Reading a nanobody interface built around an exposed methionine

A single methionine stands out on this target. It sits on a helix, in a Leu-Met-Arg-Trp stretch, and several nanobody side chains meet around it. Methionine is large, flexible and nonpolar, so it offers a binder a greasy surface, while the charged residues nearby offer salt bridges and hydrogen bonds. The target is the DUF6950 domain-containing protein from Paracoccus, and the binder is a nanobody. The structures are computed models, and whether each change helps or hurts binding is likewise a computer prediction that no experiment has checked.

Target sequence: MADRLGAFVEATASRPWDWATDNCTFWVADWALMRWGADFAARYRDRCRSEADAAALTAGGLVALVEPEIALPRKDAPAEGDIGVIEFRGRQVSAIWSGSHWLIRTPRGVAMVRARAIAIWGD

Starting nanobody sequence: QVQLQESGGGSVQAGGSLTLSCAASGYKHKINLVGWFRQAPGKENEGVAAIIMRIGFTTYADSVKGRFTISRDNAKDTVYLRMNSLKPEDTAIYYCASQPRYGSRRLKFKYWGQGTQVTVSS

Folding the sequences together gives this model.
């Protein structure tokens, strides 16, 4: 089964934003699920229905929330399709590495950003 | 106990069509990732198609793109593989496999069906 980042972005970028289903972290978790067969967000999907729920879940930091659920090795540098948590505008945000930029899901779609990676995972 | 049951296999002439079904039961939580795999005699198991049940995102092996379509019915926890323009090289045992939403830290599909035979004759 081929994992194709471009096809994933094209298929998912226009989905409506939804804190319960289609937000920055769950978007990255869907990619990881298709690419590696493991859903690092599985235990959180039923506990988030609003911005307030997301804030409560991430109060201790997004890396602290997701790292225990990610079976992939931590890396120092990303390869295309690897996942990470970046620092963007003072927040921790889940992202996918495109080969040149971090991709993040926002309410307006998918944005390409340059940002410092706090953590990177991949195979 | 989680069970995956394939159905819809059979014999067809080249150029024909078949639709396979994979029904899931016994899950404590909704299934999330379902894939179809096939194994021809003397060949290794290969992935054919996969779908994320929650969002409907699909992927296909290059050998079946444009001919096969994976689809879902979330209410029935069932996934379908519609196979059109079948070729003799599509002859294989077809298996469905799944990862549940909960507990899916594994890098391999956890649950597998017993398989259904598809035979395409010239």
């Amino acid at each position: 089964m081929a994992d194709r980042l471009g096809a994933f972005v094209e298929a998912t970028a226009s989905r409506p934003w939804d804190w319960a289903t289609d937000n920055c972290t769950f978007w990255v978790a869907d990619w990881a699920l298709m690419r590696w067969g493991a859903d690092f967000a599985a235990r959180y999907r039923d506990r988030c229905r609003s911005e307030a729920d997301a804030a409560a879940l991430t109060a201790g930091g997004l890396v602290a929330l997701v790292e225990p659920e990610i079976a992939l090795p931590r890396k120092d540098a990303p390869a295309e399709g690897d996942i990470g948590v970046i620092e963007f505008r003072g927040r921790q945000v889940s992202a996918i590495w495109s080969g040149s930029h971090w991709l993040i899901r926002t309410p307006r779609g998918v944005a390409m950003v340059r940002a410092r990676a706090i953590a990177i995972w991949g195979d | 106990q989680v069970q995956l049951q394939e159905s819809g296999g059979g014999s067809v002439q080249a150029g024909g069509s078949l639709t396979l079904s994979c029904a899931a039961s016994g899950y404590k939580h909704k299934i999330n990732l379902v894939g179809w795999f096939r194994q021809a005699p003397g060949k290794e198991n290969e992935g054919v198609a996969a779908i994320i049940m929650r969002i409907g995102f699909t992927t296909y092996a290059d050998s079946v793109k444009g001919r096969f379509t994976i689809s879902r019915d979330n209410a029935k926890d069932t996934v379908y593989l519609r196979m059109n323009s079948l070729k003799p090289e599509d002859t294989a045992i077809y298996y469905c496999a799944s990862q549940p939403r909960y507990g899916s830290r594994r890098l391999k599909f956890k649950y597998w069906g017993q398989g259904t035979q598809v035979t395409v004759s010239s």

Residues are counted sequentially along each chain, not by an antibody numbering scheme. The methionine is target Met34. In the starting model, binder Leu33 in CDR1 and Ala50, Ile52, Phe57 and Thr59 in CDR2 all lie against it. Beside this patch, binder Arg54 forms a salt bridge with target Asp30 and a hydrogen bond to the backbone of target Thr21, although target Arg15 and Arg45, which carry the same charge, are close. In CDR3, binder Gln99 hydrogen-bonds to the backbone of target Gly37, and binder Arg105 pairs with target Glu69. Each mutant below is compared with the best design so far, which at first is this starting nanobody.

The first mutant is Arg106Thr, in CDR3. The arginine only grazes target Gly37 and Ala38. The mutant is inferior by the score, so the starting design is kept. The model gives no dependable placement for Thr106, and the slight contacts of the old residue do not explain the result.

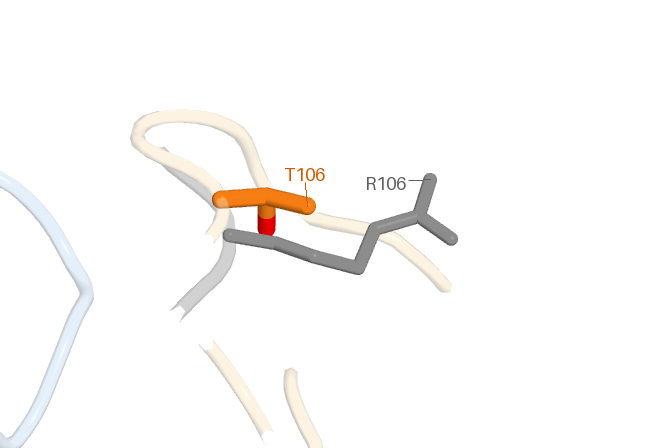
Binder Arg106Thr in close-up, with the old side chain gray and the new one orange; target residues would be blue, but none is close enough to be drawn. These views use one predicted model apiece and draw its polar contacts as dashes; the discussion ignores those that don't recur across predictions.

Arg54Tyr changes the CDR2 arginine that bridges to target Asp30 and bonds to the backbone of Thr21. Predicted binding is far weaker, and Arg54 stays. No reliable arrangement emerges for the tyrosine. A likely reason is charge: tyrosine is neutral and cannot replace the salt bridge with Asp30.

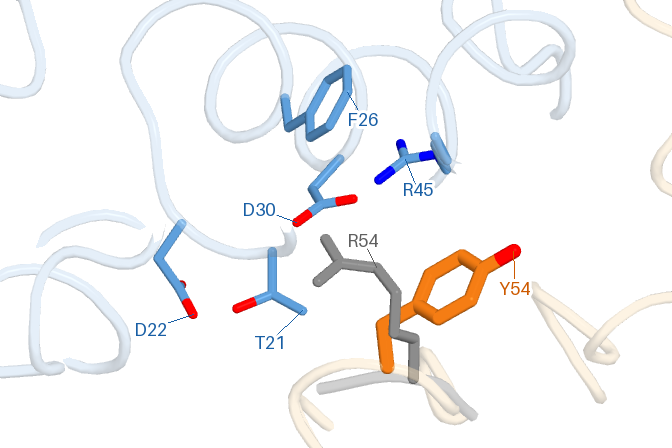
Binder Arg54Tyr in close-up, with target residues Thr21, Asp22, Phe26, Asp30 and Arg45.

The next mutant, Arg54Asp/Phe57Tyr, alters two CDR2 positions. Arg54 has the polar contacts just described, while Phe57 lies against target Ala7, Phe8, Ala11 and Met34. The calculation strongly disfavors the pair, and neither substitution is carried forward. The model is not confident about where either new side chain goes. Asp54 would put a negative charge near target Asp30, which probably hurts, but the share of each substitution cannot be separated.

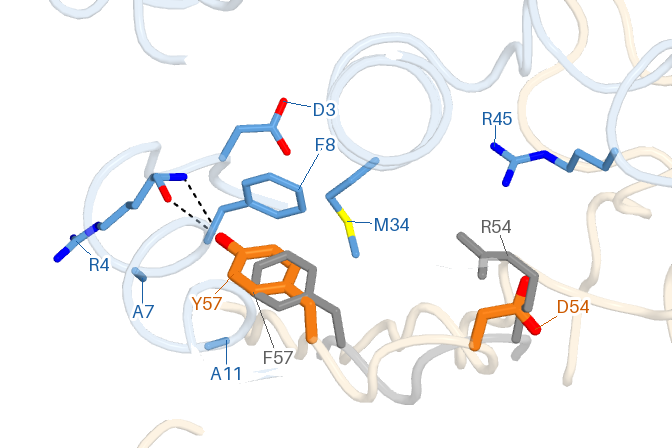
Binder Arg54Asp/Phe57Tyr in close-up, with target residues Asp3, Arg4, Ala7, Phe8, Ala11, Met34 and Arg45.

Gln99Asn shortens a CDR3 side chain by one carbon and keeps its amide. The glutamine hydrogen-bonds to the backbone of target Gly37. This mutant is predicted to bind more tightly and becomes the best design so far. Asn99 makes the same hydrogen bond, so the listed contacts do not show where the gain comes from.

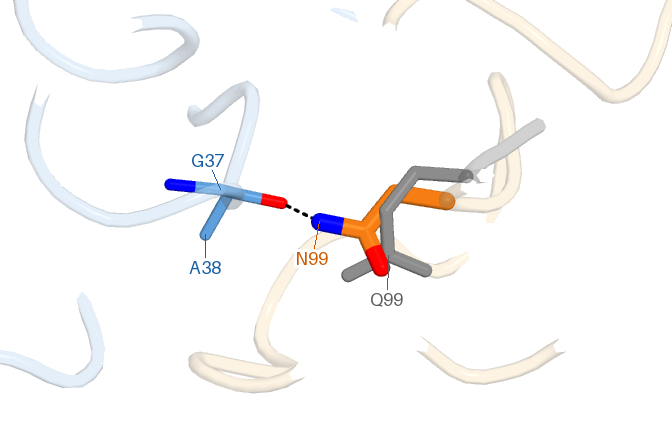
Binder Gln99Asn in close-up, with target residues Gly37 and Ala38.

Leu33Phe/Ile55Val/Asn99Lys/Arg105Thr spreads four substitutions over all three CDRs. Leu33 lies against target Leu33 and Met34, Ile55 against target Arg15 and Asp30, and Asn99 bonds to the backbone of Gly37. Arg105 now hydrogen-bonds to the backbone of target Pro68 and rests on Glu69 and Ala71. The mutant is far inferior by the score, and the best design so far is unchanged. None of the four new residues has a trustworthy placement. Lys99 swaps a neutral amide for a positive charge, which may be part of the problem, but the four effects are entangled.

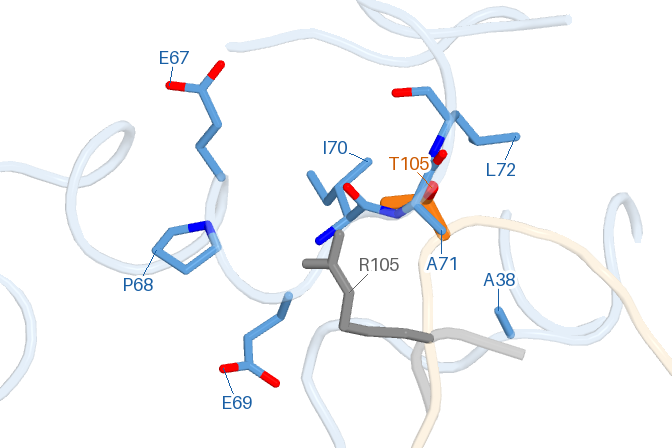
Binder Arg105Thr from the four-substitution mutant, laid onto the earlier design's pose, with target residues Ala38, Glu67, Pro68, Glu69, Ile70, Ala71 and Leu72.

Phe57Arg changes CDR2 position 57 alone, where the phenylalanine covers target Ala7, Phe8, Ala11 and Met34. The calculation disfavors it by a wide margin, and Phe57 remains. The arginine has no confident position in the model. A positive charge probably suits this mostly nonpolar patch poorly.

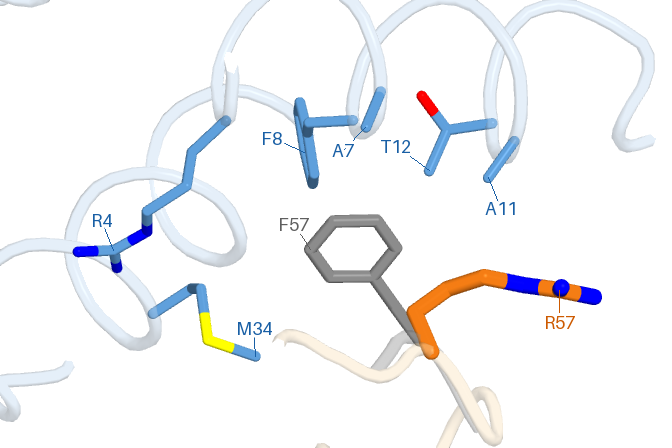
Binder Phe57Arg, laid onto the earlier design's pose, with target residues Arg4, Ala7, Phe8, Ala11, Thr12 and Met34.

Ile51Asn/Arg54Leu/Arg105Gln/Leu107Val combines two CDR2 and two CDR3 substitutions. Ile51 makes only marginal contact with target Met34, and Arg54 holds Asp30 and the Thr21 backbone. Arg105 contacts Pro68, Glu69 and Ala71, and Leu107 rests on target Leu72. Predicted binding is much weaker, so all four original residues are kept. The new side chains cannot be placed with confidence. Leu54 has no charge to pair with Asp30, a plausible contributor, though the other three changes may matter too.

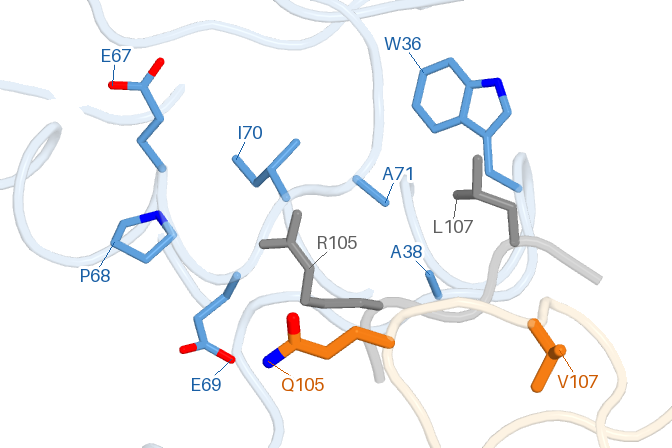
Binder Arg105Gln and Leu107Val from the four-substitution mutant, laid onto the earlier design's pose, with target residues Trp36, Ala38, Glu67, Pro68, Glu69, Ile70 and Ala71.

Thr59Gln/Ser104Ile pairs a CDR2 substitution with one in CDR3. Thr59 lies against target Met34, while Ser104 scarcely reaches Ala38 and Asp39. The calculation favors this mutant, and both substitutions join the best design so far. The binder shifts on the target. Gln59 still rests on Met34, and Ile104 lightly touches Ala71. Elsewhere, binder Lys108 gains a hydrogen bond to the backbone of Met34 and contact with target Trp36. The larger Gln59 may cover more of the surface, but the gain belongs to the pair.

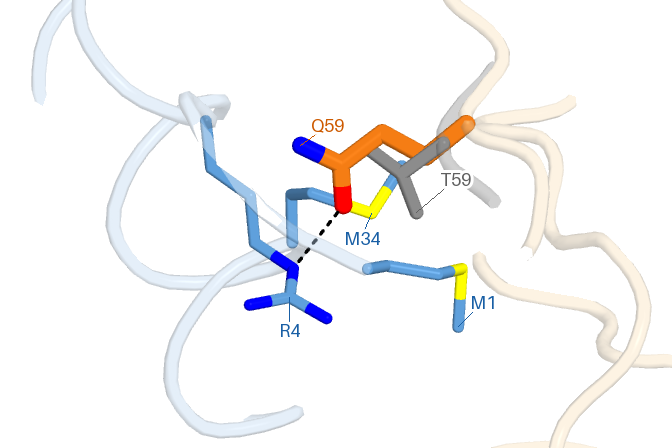
Binder Thr59Gln in close-up, with target residues Met1, Arg4 and Met34.

Ile31Asn puts a polar amide in CDR1 where the isoleucine has no steady contact with the target. The mutant is superior by the score and is the new best design so far. Asn31 hydrogen-bonds to target Asp30 and Asp39 and lies against Asp39. The neighboring binder Asn32 gives up its own contacts with target Leu33 and Asp39. The likely benefit is polarity: an amide can hydrogen-bond to these acids and isoleucine's side chain cannot.

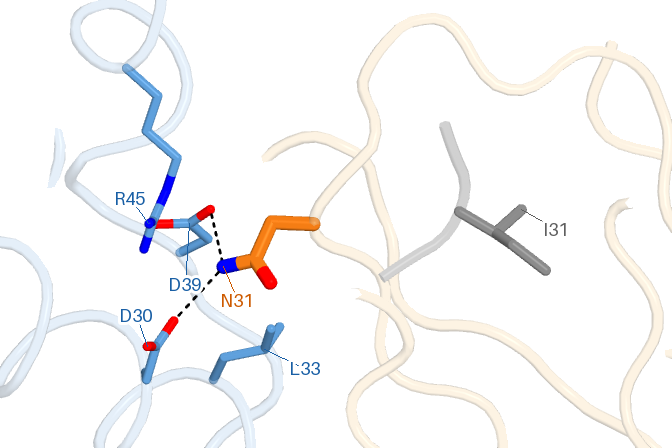
Binder Ile31Asn, with the old binder laid onto the new pose, and target residues Asp30, Leu33, Asp39 and Arg45.

Gly103Ser/Leu107Tyr changes two CDR3 positions. Gly103 only skims target Ala38 and Ala71, and Leu107 now has no steady target contact. Predicted binding is essentially unchanged, so the best design so far stays as it is. Ser103 makes slight contact with Ala38, Glu69 and Ala71, and Tyr107 finds no steady partner. Gln59 loses a hydrogen bond to the backbone of target Ala2, apparently at little cost.

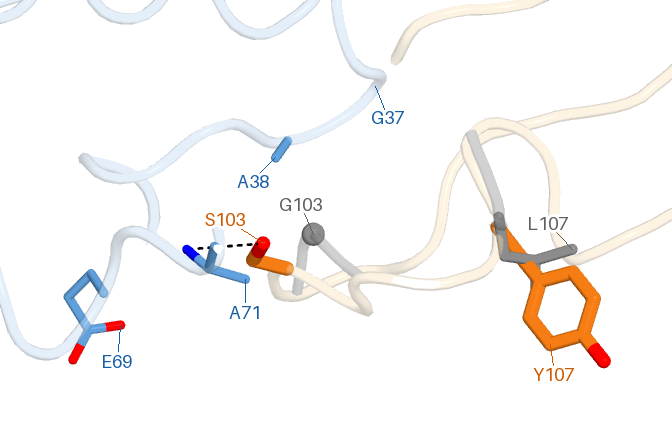
Binder Gly103Ser/Leu107Tyr in close-up, with target residues Gly37, Ala38, Glu69 and Ala71.

Asn31Arg/Leu33Ser/Phe57Trp/Ile104Val again touches all three CDRs. Asn31 bonds to target Asp30 and Asp39, Leu33 covers target Leu33 and Met34, Phe57 lies on Ala7, Phe8, Ala11 and Met34, and Ile104 brushes Ala71. This combination is far inferior by the score and is not kept. The model settles on no reliable contacts for the new residues. Ser33 is smaller and more polar than leucine, a poor match for the greasy patch, but no single substitution can be blamed.

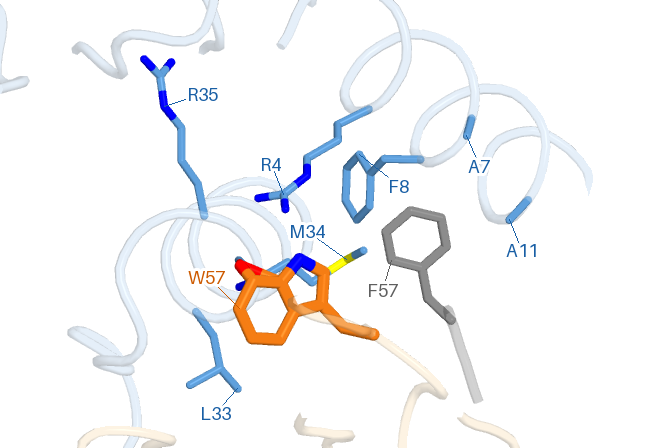
Binder Phe57Trp from the four-substitution mutant, with target residues Arg4, Ala7, Phe8, Ala11, Leu33, Met34 and Arg35.

Arg106Pro revisits the CDR3 arginine, which in the current design has no steady contact with the target. The mutant is predicted to bind more weakly, and Arg106 stays. Pro106 makes no steady contact either, but Lys108 loses its salt bridge with target Asp3 and its hydrogen bond to the Met34 backbone. Those losses are a likely part of the cost.

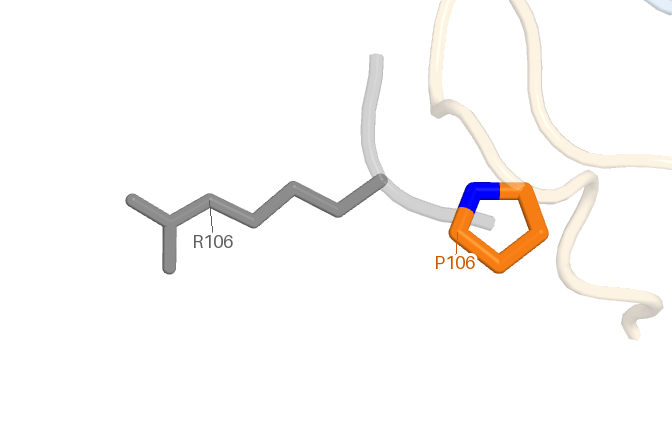
Binder Arg106Pro, with the old binder laid onto the new pose and no target residue close enough to be drawn.

Asn99Asp replaces an amide with an acid of nearly the same size. Asn99 rests on target Leu33 and Gly37 and hydrogen-bonds to the Gly37 backbone. Predicted binding is far weaker, so the asparagine is retained. The binder shifts, Asp99 has no steady contact, and the salt bridge between Lys108 and target Asp3 disappears. With size nearly constant, the added negative charge is the probable culprit.

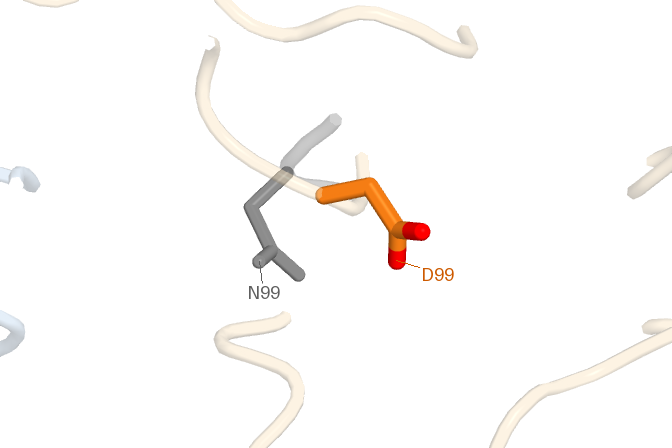
Binder Asn99Asp, with the old binder laid onto the new pose and no target residue close enough to be drawn.

Phe109Tyr adds a hydroxyl to a CDR3 ring that has no steady target contact. By the calculation the two designs are about equal, and Phe109 is kept. Tyr109 gains no steady contact, and Gln59 again loses its bond to the Ala2 backbone. The position seems to lie outside the working interface.

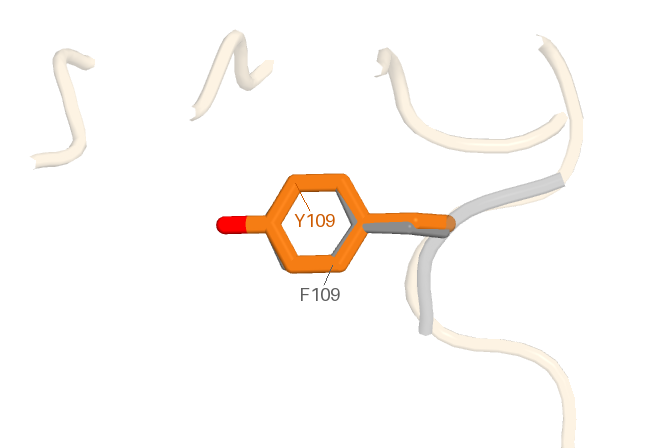
Binder Phe109Tyr in close-up, with no target residue close enough to be drawn.

Asn31Thr tests the CDR1 position that bonds to target Asp30 and Asp39. The calculation strongly disfavors the mutant, and Asn31 remains. Thr31 has no steady contact, though Asn32 regains its place against target Leu33. Threonine is polar but smaller and lacks an amide, so it probably cannot replace the asparagine's contacts with both acids.

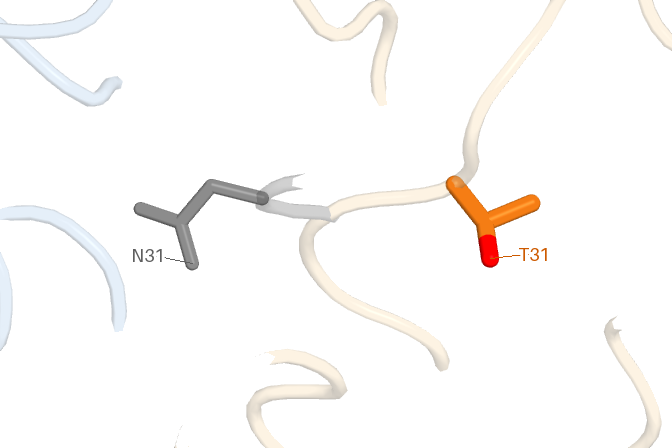
Binder Asn31Thr, with the old binder laid onto the new pose and no target residue close enough to be drawn.

Phe57Ala/Tyr102Ser/Arg105Thr/Leu107Tyr alters CDR2 once and CDR3 three times. Phe57 lies on Ala7, Phe8, Ala11 and Met34. Tyr102 hydrogen-bonds to target Arg43 and rests on it, Arg105 touches Pro73, and Leu107 has no steady contact. Predicted binding is stronger, and all four substitutions enter the best design so far. Ala57 keeps only light contact with Phe8, Ala11, Thr12 and Met34, and the three CDR3 newcomers have none that is steady. Gln59, however, now reaches Met1 and Arg4 and hydrogen-bonds to the Arg4 backbone. The smaller alanine may leave it room, but the gain cannot be assigned to one substitution.

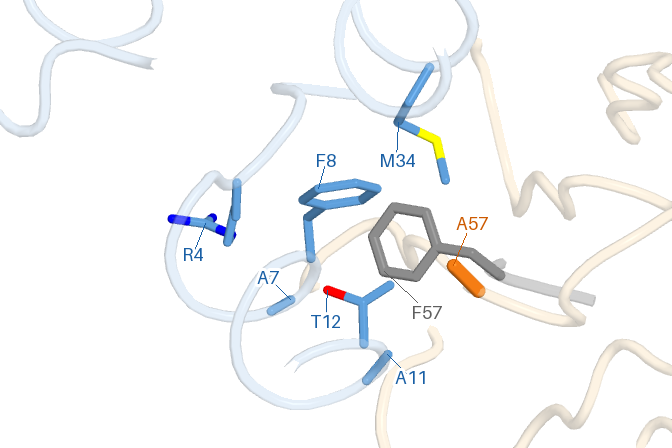
Binder Phe57Ala from the four-substitution mutant, with target residues Arg4, Ala7, Phe8, Ala11, Thr12 and Met34.

Lys108Ser changes a CDR3 lysine that forms a salt bridge with target Asp3, hydrogen-bonds to the Met34 backbone and lies against Arg35 and Trp36. The mutant is far inferior by the score, so Lys108 is kept. Ser108 has no steady target contact. Serine is short and uncharged, so it probably cannot replace either the salt bridge or the lysine's reach.

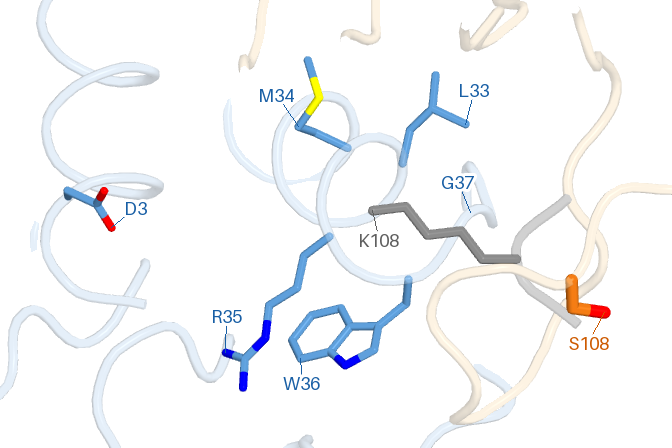
Binder Lys108Ser in close-up, with target residues Asp3, Leu33, Met34, Arg35, Trp36 and Gly37.

The overall best design is therefore the one carrying Ile31Asn, Phe57Ala, Thr59Gln, Gln99Asn, Tyr102Ser, Ser104Ile, Arg105Thr and Leu107Tyr. Its predicted binding is far stronger than that of the starting nanobody, and the model is confident about its interface.

Final nanobody sequence: QVQLQESGGGSVQAGGSLTLSCAASGYKHKNNLVGWFRQAPGKENEGVAAIIMRIGATQYADSVKGRFTISRDNAKDTVYLRMNSLKPEDTAIYYCASNPRSGITRYKFKYWGQGTQVTVSS

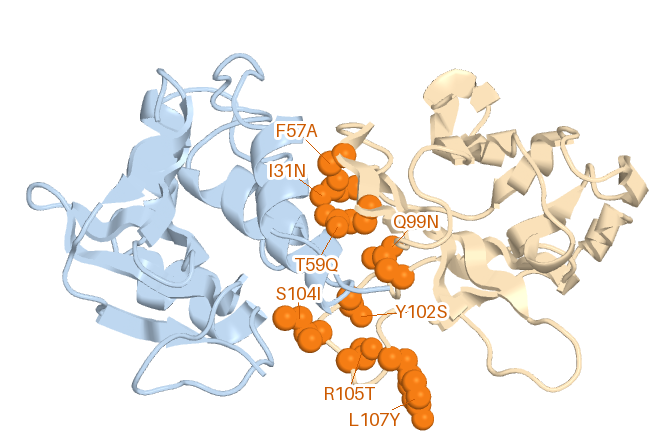
The whole final complex, with the target pale blue, the binder pale orange, and the side chains that differ from the start shown as orange spheres.

What this target wants, as far as the predictions go, is a nonpolar center framed by well-placed polar groups. Around target Leu33 and Met34, they favor keeping binder Leu33 and Ile52; Leu33 was changed only in combinations, and Ile52 was never tested. Position 54 needs a positive charge for target Asp30: tyrosine alone is strongly disfavored, and the mutants with aspartate or leucine there also fare far worse. Position 108 favors lysine, which serves Asp3 and the Met34 backbone together.

Positions 31 and 99 both favor asparagine. At 31 it meets Asp30 and Asp39, and threonine is no substitute. At 99 it meets the Gly37 backbone; aspartate is strongly disfavored, and lysine appears only in a disfavored combination. Position 59 suits a longer polar side chain such as glutamine, though its benefit was never isolated. Position 57 should avoid arginine, while alanine is acceptable in the company it was tested in, so a large aromatic is not essential there. Arg106 is worth keeping, since both replacements are predicted to weaken binding, even though its own contacts do not show why.